# Antibody Fv variants against the PGC-1β RRM domain

The target was the RRM domain of human peroxisome proliferator-activated receptor gamma coactivator 1-beta (PGC-1β).

Target sequence: RVVYIQNLSSDMSSRELKRRFEVFGEIEECEVLTRNRRGEKYGFITYRCSEHAALSLTKGAALRKRNEPSFQLSY

Starting Fv, numbered sequentially along each chain: VH: QVQLQQSGPRLVRPSQTLSLTCAISGDSITNTYVTWSWIRQSPSRGLEWLGRTYYQSRWNNEYAVSVKSRITVNPDTSRNQFTLQLNSVTPEDTALYYCARLDEGEEADYTDYWGQGTLVTVSS VL: QSALTQPASVSGSPGQSITISCTGTSSDIVLYAYLTWYQQHPDKAPKVLLYYGDERYSGVSSRFSGSKSGNTASLTISGLQAEDQADYHCSSDPADSEMVFGGGTKLTVL

Co-folded model of the target and the binder:
């Protein structure tokens, strides 16, 4: 099950995103990409279980740091 | 080298205000990658976070619910320090008080800096 | 009551391995994304051993390791030495909540 994350900070890496979101369950694939339209970063996370993806949508916004913008999560 | 040096009285009478100061060297209080906290420690409650101040676009203050009605944490940029004021103290406020810089960054140097601690006794 | 629960004490003999648990209430799994382990010797401030649950701070011995599963994090100390006798605290400081500490664990080296 795939979760998309918008509004990532410019220094976010795939490794760091995966490390944070692993708290919800085992991750098969995690990538951070640059949206060329405005230089914004986004990412996606593929969990092994759809239950873990659903948990990340519910609670994942709380994984931001105080110096980061709010995450926007969706399917 | 970051260092936090605490100062303030060690004996405070009930109903008075506990005031402590944390002076910062080796960093600026306006560092946007950190927060500046007060934390206390007692045998009955262990370590207990009280509140923080930090600069992100503006000065922000956050306080633990348990002390929110009595606490103020203030930055002082001209002296590069921050203070704790805890009003209306009781003997239950007797504790070892620490100030701390807590790292908010993603850099490889992920450590916190703590002051030396100040044992404050609240008694008549 | 603390949001993070630790055993009050653990003990071990030199050379053995011990594990200290840090268990949250079932409703706040987010605490473990930013879990920090501190070591505190008597009359000293806490110092960081591990951050993010399992990453060692620079200069910390590889004898200290961390893991997490569900709502429980664990600190493991292998090759126990006399100087490891100290208090150990877990903590978490997520952006949208208060900073929390576990109740602390006193490690005795026999």
């Amino acid at each position: 099950r795939v979760v998309y994350i918008q509004n990532l900070s410019s220094d976010m890496s795939s490794r760091e995103l995966k490390r944070r979101f692993e708290v919800f369950g085992e991750i098969e694939e995690c990538e951070v990409l640059t949206r060329n339209r405005r230089g914004e970063k986004y990412g996606f996370i593929t969990y092994r279980c759809s239950e873990h993806a659903a948990l990340s949508l519910t609670k994942g916004a709380a994984l931001r740091k105080r110096n980061e913008p709010s995450f926007q999560l969706s399917y | 080298q970051v260092q936090l040096q605490q100062s303030g009285p060690r004996l405070v009478r009930p109903s008075q205000t506990l005031s402590l100061t944390c002076a910062i060297s080796g960093d600026s209080i306006t560092n946007t990658y950190v927060t500046w906290s007060w934390i206390r420690q007692s045998p009955s409650r262990g370590l207990e976070w009280l509140g923080r101040t930090y600069y992100q676009s503006r000065w922000n203050n956050e306080y633990a619910v348990s002390v929110k009605s009595r606490i103020t944490v203030n930055p002082d940029t001209s002296r590069n320090q921050f203070t704790l004021q805890l009003n209306s103290v009781t003997p239950e406020d007797t504790a070892l008080y620490y100030c701390a810089r807590l790292d908010e960054g993603e850099e490889a140097d992920y450590t916190d800096y703590w002051g030396q601690g100040t044992l404050v006794t609240v008694s008549s | 009551q603390s949001a993070l629960t630790q055993p009050a004490s653990v003990s071990g003999s030199p050379g053995q391995s011990i594990t200290i648990s840090c268990t949250g209430t079932s409703s706040d799994i987010v605490l473990y994304a930013y879990l920090t382990w501190y070591q505190q010797h008597p009359d000293k401030a806490p110092k960081v051993l591990l951050y993010y649950g399992d990453e060692r701070y620079s200069g910390v011995s590889s004898r200290f390791s961390g893991s997490k599963s569900g709502n429980t994090a664990s600190l493991t100390i292998s090759g126990l030495q006399a100087e490891d006798q100290a208090d150990y605290h877990c903590s978490s400081d997520p952006a949208d909540s208060e900073m929390v500490f576990g109740g602390g664990t006193k490690l005795t080296v026999l």

All structures and binding effects described here were predicted by computation, and none was measured.

## 1. Light-chain Y32F

The light-chain Y32F variant was predicted to bind more strongly than the starting Fv. This CDR-L1 residue only grazed target V23, with or without its hydroxyl, so the contacts did not explain the gain. The variant became the parent sequence, the best design so far and the basis for the next comparison.

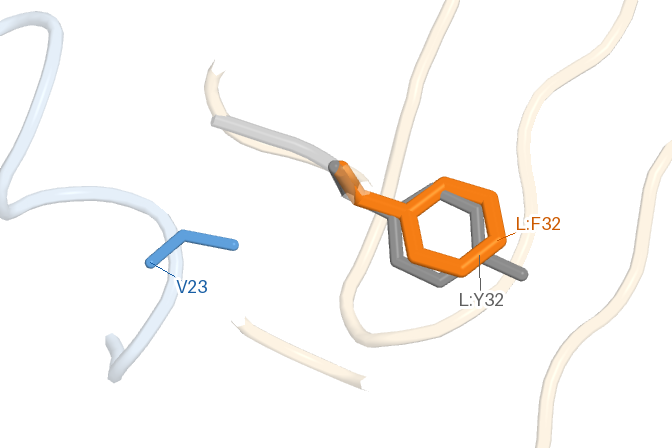
Light-chain Y32F beside target V23, with the old side chain in gray, the new one in orange and the target residue in blue. The close-ups each come from a single predicted structure, whose polar contacts are dashed; the discussion ignores those that don't recur across predictions.

## 2. Heavy-chain E106P and A108K

Together, heavy-chain E106P and A108K were expected to raise affinity for the target. In CDR-H3, E106 had formed a salt bridge with target R20 but also lay near the acidic target residues E16 and E68, whereas P106 rested against target D11. Heavy-chain A108 had no steady contact, and K108 made a backbone hydrogen bond to target K65.

Relief of charge repulsion and the added hydrogen bond may both have helped, but neither substitution was tested alone. Both were carried forward.

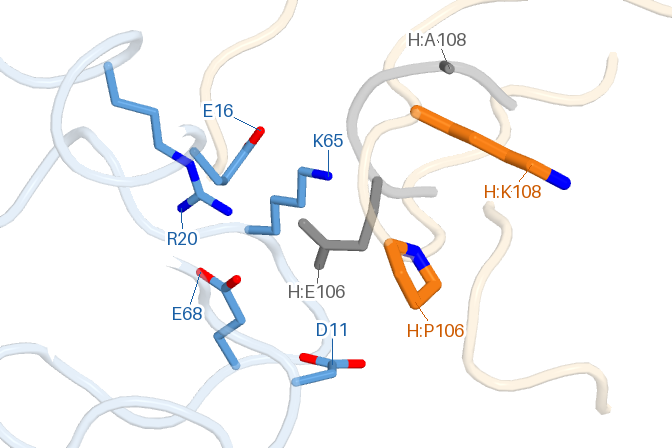
Heavy-chain E106P and A108K with target D11, E16, R20, K65 and E68.

## 3. Light-chain A95P

The predicted effect of light-chain A95P was strongly unfavorable for binding. In CDR-L3, A95 had lain against the target loop residues R64, K65 and R66. With proline, the complex could not be modelled reliably, leaving no new contacts to interpret. Proline restricts the backbone and removes its amide hydrogen, which may have disturbed the fit between the loops. The parent sequence kept A95.

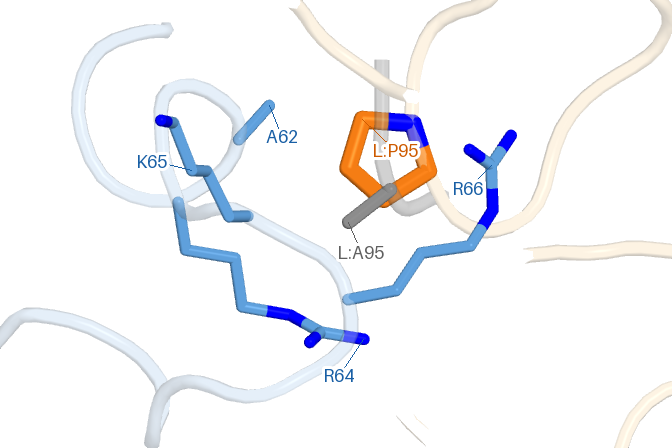
Light-chain A95P with target A62, R64, K65 and R66.

## 4. Heavy-chain Y33K and E104Q

As a result of heavy-chain Y33K and E104Q, predicted affinity was neither appreciably gained nor lost. In CDR-H1, Y33 had only brushed target D11 and N67, while K33 formed a salt bridge with D11. In CDR-H3, Q104 still lay against target K65 but lacked the salt bridge and packing that E104 had with target R66, as well as its backbone hydrogen bonds to target K65 and N67. A gain at one site may have offset a loss at the other. Neither substitution was retained.

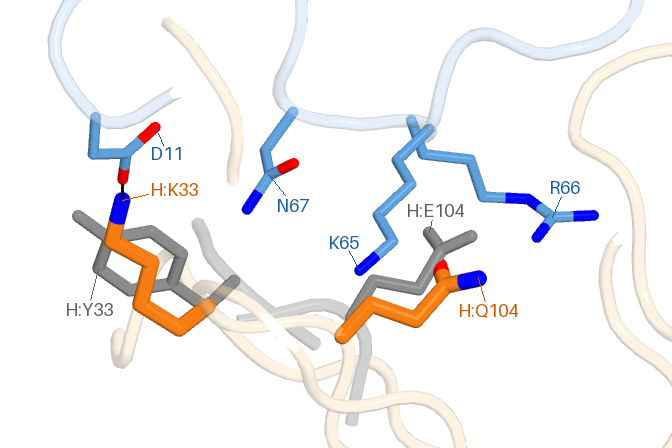
Heavy-chain Y33K and E104Q with target D11, K65, R66 and N67.

## 5. Heavy-chain R52K and light-chain A33M

The variant combining heavy-chain R52K and light-chain A33M was modelled as a weaker binder than the parent sequence. In CDR-H2, lysine behaved much like arginine, lying against target R66 despite their shared charge. In CDR-L1, A33 had contacted target R20 and V23, whereas M33 contacted R20 and L63.

Heavy-chain Y33 gained contact with target N67, but light-chain Y34 lost its hydrogen bond to target R20 and light-chain D93 its backbone hydrogen bond to target R66. Crowding by methionine was a plausible cause, although the substitutions were not tested separately. Both were discarded.

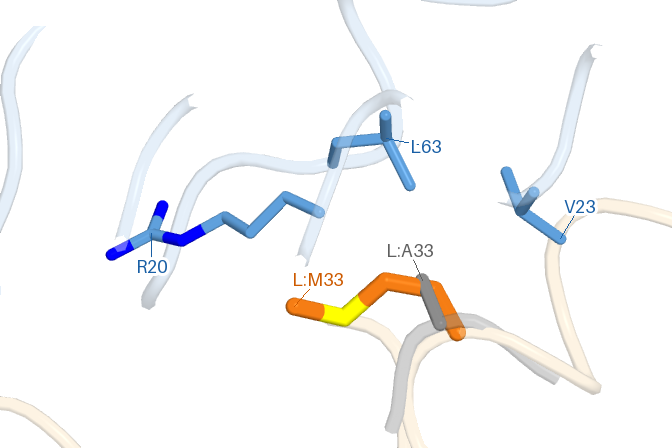
Light-chain A33M with target R20, V23 and L63.

## 6. Light-chain D96F

Light-chain D96F was expected to leave affinity essentially intact. The CDR-L3 aspartate had formed a salt bridge with target R64, and phenylalanine leaned against that arginine instead. Target R66 lost its packing with heavy-chain E104 and its backbone hydrogen bond with light-chain D93. Aromatic rings can sit favorably against arginine, which may have offset these losses. The parent sequence kept D96.

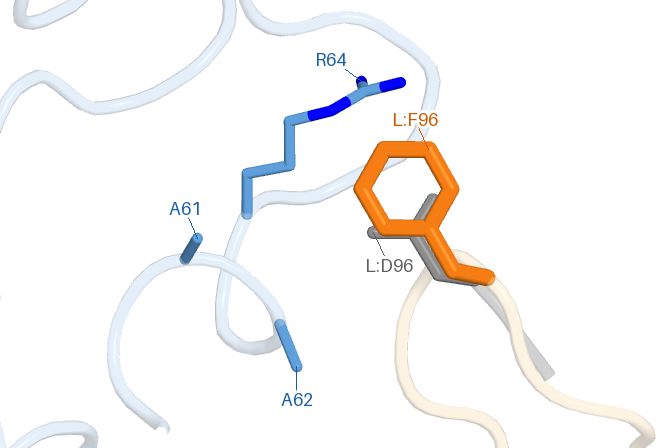
Light-chain D96F with target A61, A62 and R64.

## 7. Light-chain P94V

The computed effect of light-chain P94V was favorable for binding. Valine preserved this CDR-L3 position's backbone hydrogen bond to target R66 and added a nonpolar contact with A62 in a target helix. That contact, or a less constrained backbone, may have outweighed the losses nearby: heavy-chain E104 no longer lay against target R66, light-chain D93 lost its backbone hydrogen bond to it, and light-chain A95 lost contact with target K65. P94V joined the parent sequence.

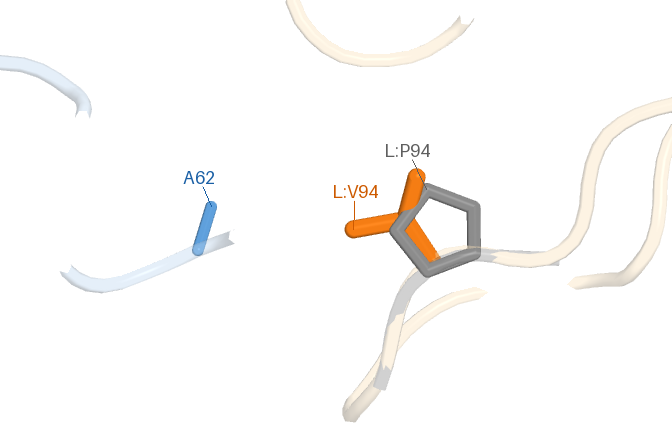
Light-chain P94V with target A62.

## 8. Light-chain F32W

With light-chain F32W, little predicted affinity was gained or lost. Tryptophan, like phenylalanine and tyrosine before it, made only glancing contact with target V23, so the larger ring appeared to add no useful packing. Elsewhere, heavy-chain Y33 gained a hydrogen bond to target D11. Light-chain F32 was retained.

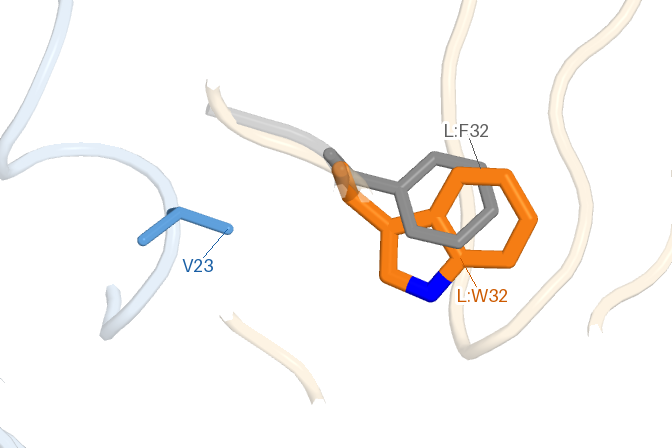
Light-chain F32W with target V23.

## 9. Light-chain A33F

The light-chain A33F variant was predicted to be a far weaker binder than the parent sequence. Alanine had sat against target V23, while phenylalanine reached target R19, R20 and L63. The neighboring light-chain Y34 lost both its hydrogen bond and its packing with target R20. Heavy-chain P106 also lost contact with target D11, although heavy-chain E104 regained packing with target R66.

The same Y34 hydrogen bond had disappeared in the variant containing A33M, suggesting that bulk at light-chain position 33 disrupted the tyrosine's fit against the target helix. Alanine was kept.

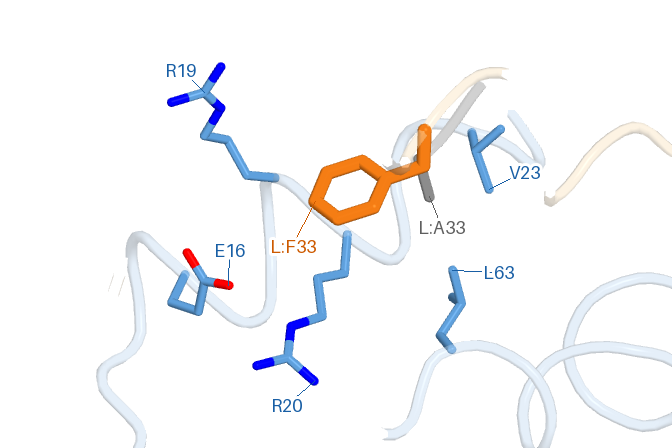
Light-chain A33F with target E16, R19, R20, V23 and L63.

## 10. Light-chain Y34D

Light-chain Y34D was expected to lower affinity for the target. The CDR-L1 tyrosine had lain against target R20 and L63, hydrogen bonding to R20 and to the backbone of L63. Aspartate replaced all of this with a salt bridge to target K65.

The heavy-chain contacts shifted too. Among other changes, E104 and G105 lost backbone hydrogen bonds to target N67 and K65, respectively, and heavy-chain K108 came near the like charge of K65. A short acidic side chain apparently could not replace a ring that spanned the target helices, and the substitution was dropped.

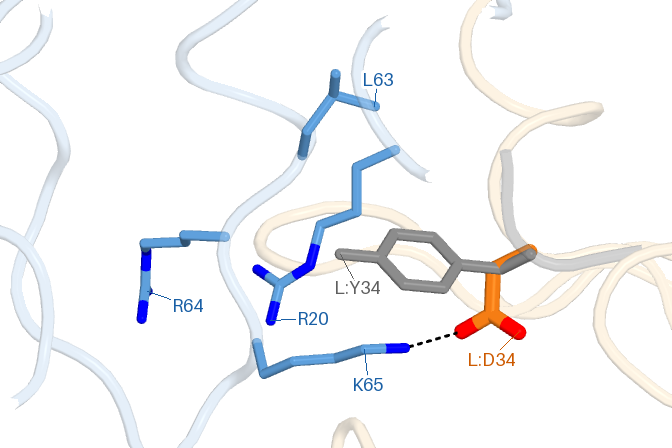
Light-chain Y34D with target R20, L63, R64 and K65.

## 11. Light-chain D96T

The modelled effect of light-chain D96T was about neutral for binding. Threonine gave up the salt bridge with target R64 and touched target A62, while light-chain A95 shifted its contact from target R64 to R66. Together with D96F, this suggested that the salt bridge was replaceable. The parent sequence was unchanged.

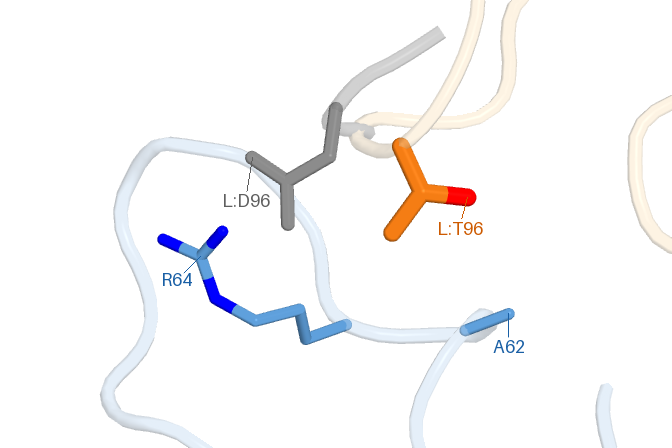
Light-chain D96T with target A62 and R64.

## 12. Light-chain S27N

As a result of light-chain S27N, computed affinity stayed about where it was. Both small polar residues made only marginal contact with target K59 in this comparison, consistent with a CDR-L1 position at the rim of the interface. Serine was retained.

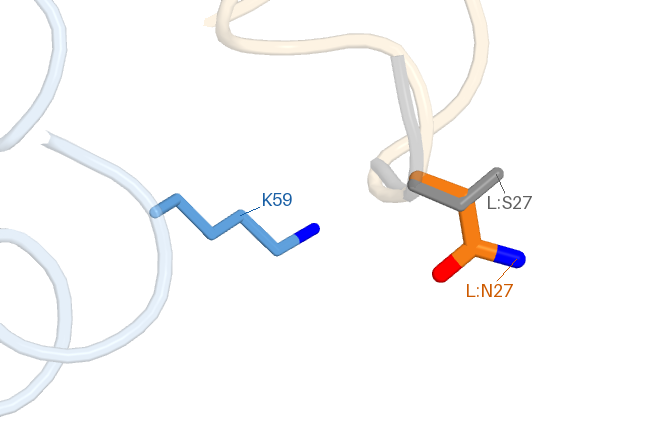
Light-chain S27N with target K59.

## 13. Heavy-chain Y33L

The heavy-chain Y33L variant was predicted to bind much like the parent sequence. Tyrosine had skimmed target D11 and N67, and leucine skimmed only N67. The aromatic ring therefore seemed to contribute little here. The substitution was not carried forward.

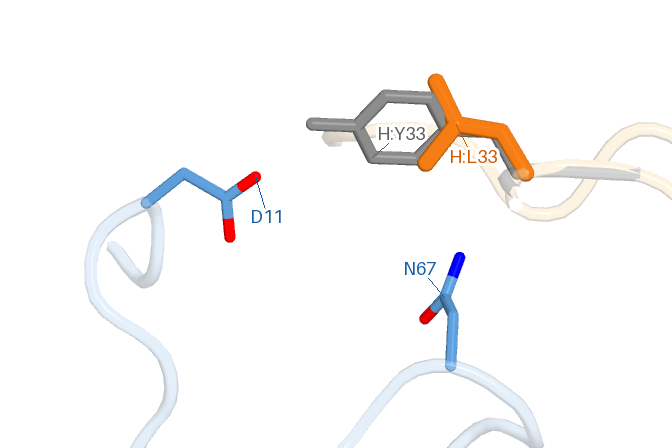
Heavy-chain Y33L with target D11 and N67.

## 14. Light-chain D93Y

Light-chain D93Y was expected to lower affinity sharply. The CDR-L3 aspartate had formed a salt bridge with target R66, which tyrosine scarcely contacted. Backbone hydrogen bonds were also lost between light-chain V94 and target R66, and between heavy-chain E104 and target N67.

New contacts along a target helix, including a salt bridge from light-chain D54 to target R19, did not compensate. Removing the charge and adding bulk probably spoiled the site that held target R66. The parent sequence kept D93.

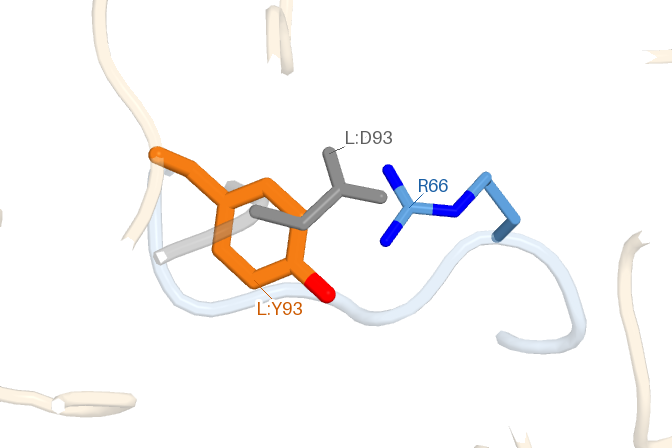
Light-chain D93Y with target R66.

## 15. Heavy-chain E107K

The predicted effect of heavy-chain E107K was favorable for binding. In CDR-H3, E107 had sat near the like charge of target E16. Lysine made only slight contact with target K65, so removal of repulsion was a likelier explanation than any direct interaction of its own.

Heavy-chain E104 also regained packing with target R66, and light-chain A33 gained a backbone hydrogen bond to target R19. Against this, light-chain K68 came near the like charge of R19, heavy-chain P106 lost contact with target D11, light-chain Y34 lost packing with target R20, and light-chain Y52 lost a hydrogen bond to target E16. E107K was carried forward.

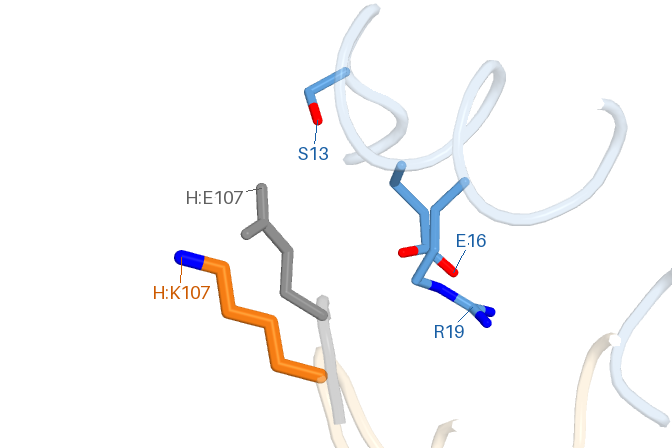
Heavy-chain E107K with target S13, E16 and R19.

## 16. Heavy-chain R52W

As a result of heavy-chain R52W, a great deal of predicted affinity was lost. Tryptophan lay against target R66 as arginine had, without the like charge. Heavy-chain Q56 lost contact with target R66 and light-chain A33 with target V23, while other contacts formed with target A62, R66 and N67. These changes did not clearly explain so large a drop, though the rigid indole may have fitted poorly beside R66. The substitution was discarded.

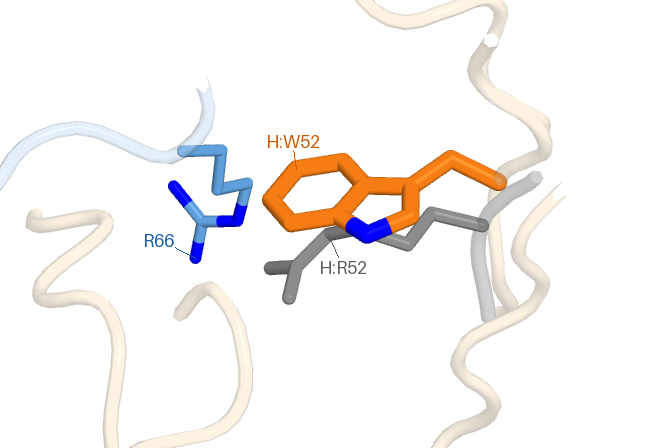
Heavy-chain R52W with target R66.

## Final design and target preferences

The best design was variant 15, which carried heavy-chain E106P, E107K and A108K with light-chain Y32F and P94V. It was predicted to bind far better than the starting Fv, and its interface was modelled with confidence.

Final sequence: VH: QVQLQQSGPRLVRPSQTLSLTCAISGDSITNTYVTWSWIRQSPSRGLEWLGRTYYQSRWNNEYAVSVKSRITVNPDTSRNQFTLQLNSVTPEDTALYYCARLDEGPKKDYTDYWGQGTLVTVSS VL: QSALTQPASVSGSPGQSITISCTGTSSDIVLFAYLTWYQQHPDKAPKVLLYYGDERYSGVSSRFSGSKSGNTASLTISGLQAEDQADYHCSSDVADSEMVFGGGTKLTVL

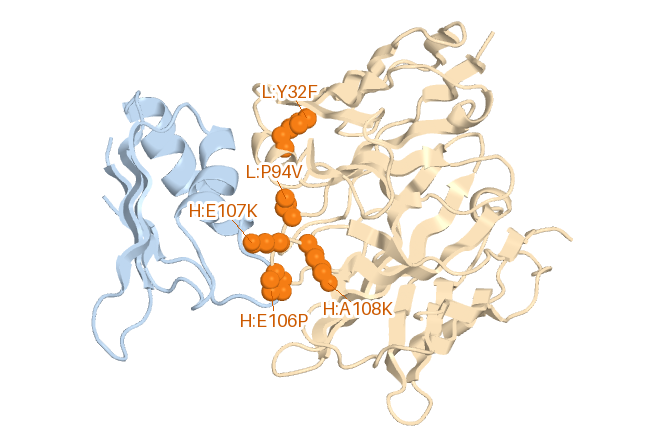
The final complex, with the target in pale blue, the Fv in pale orange and the side chains that differ from the start as orange spheres.

The predictions favored a binder that surrounded target R66 with acidic side chains, supplied by heavy-chain E62 and E104 and light-chain D93, with heavy-chain R52, Y54 and Q56 lying alongside. Backbone hydrogen bonds from heavy-chain E104, G105 and K108 and light-chain V94 held the target loop from K65 to N67. Acidic residues were not favored everywhere: both variants that removed a CDR-H3 glutamate near target E16 improved predicted binding.

On the target helices, the modelled interface used nonpolar light-chain I29 and V30 against target V23, F24 and L63, a small residue at light-chain position 33, and light-chain Y34 reaching target R20 and L63. In the light chain, phenylalanine was preferred to tyrosine at position 32, and valine to proline at 94. Light-chain positions 27 and 96 and heavy-chain position 33 tolerated the substitutions tried. The predictions argued against bulk at light-chain position 33, aspartate at 34, tyrosine at 93 and proline at 95, and against tryptophan at heavy-chain position 52.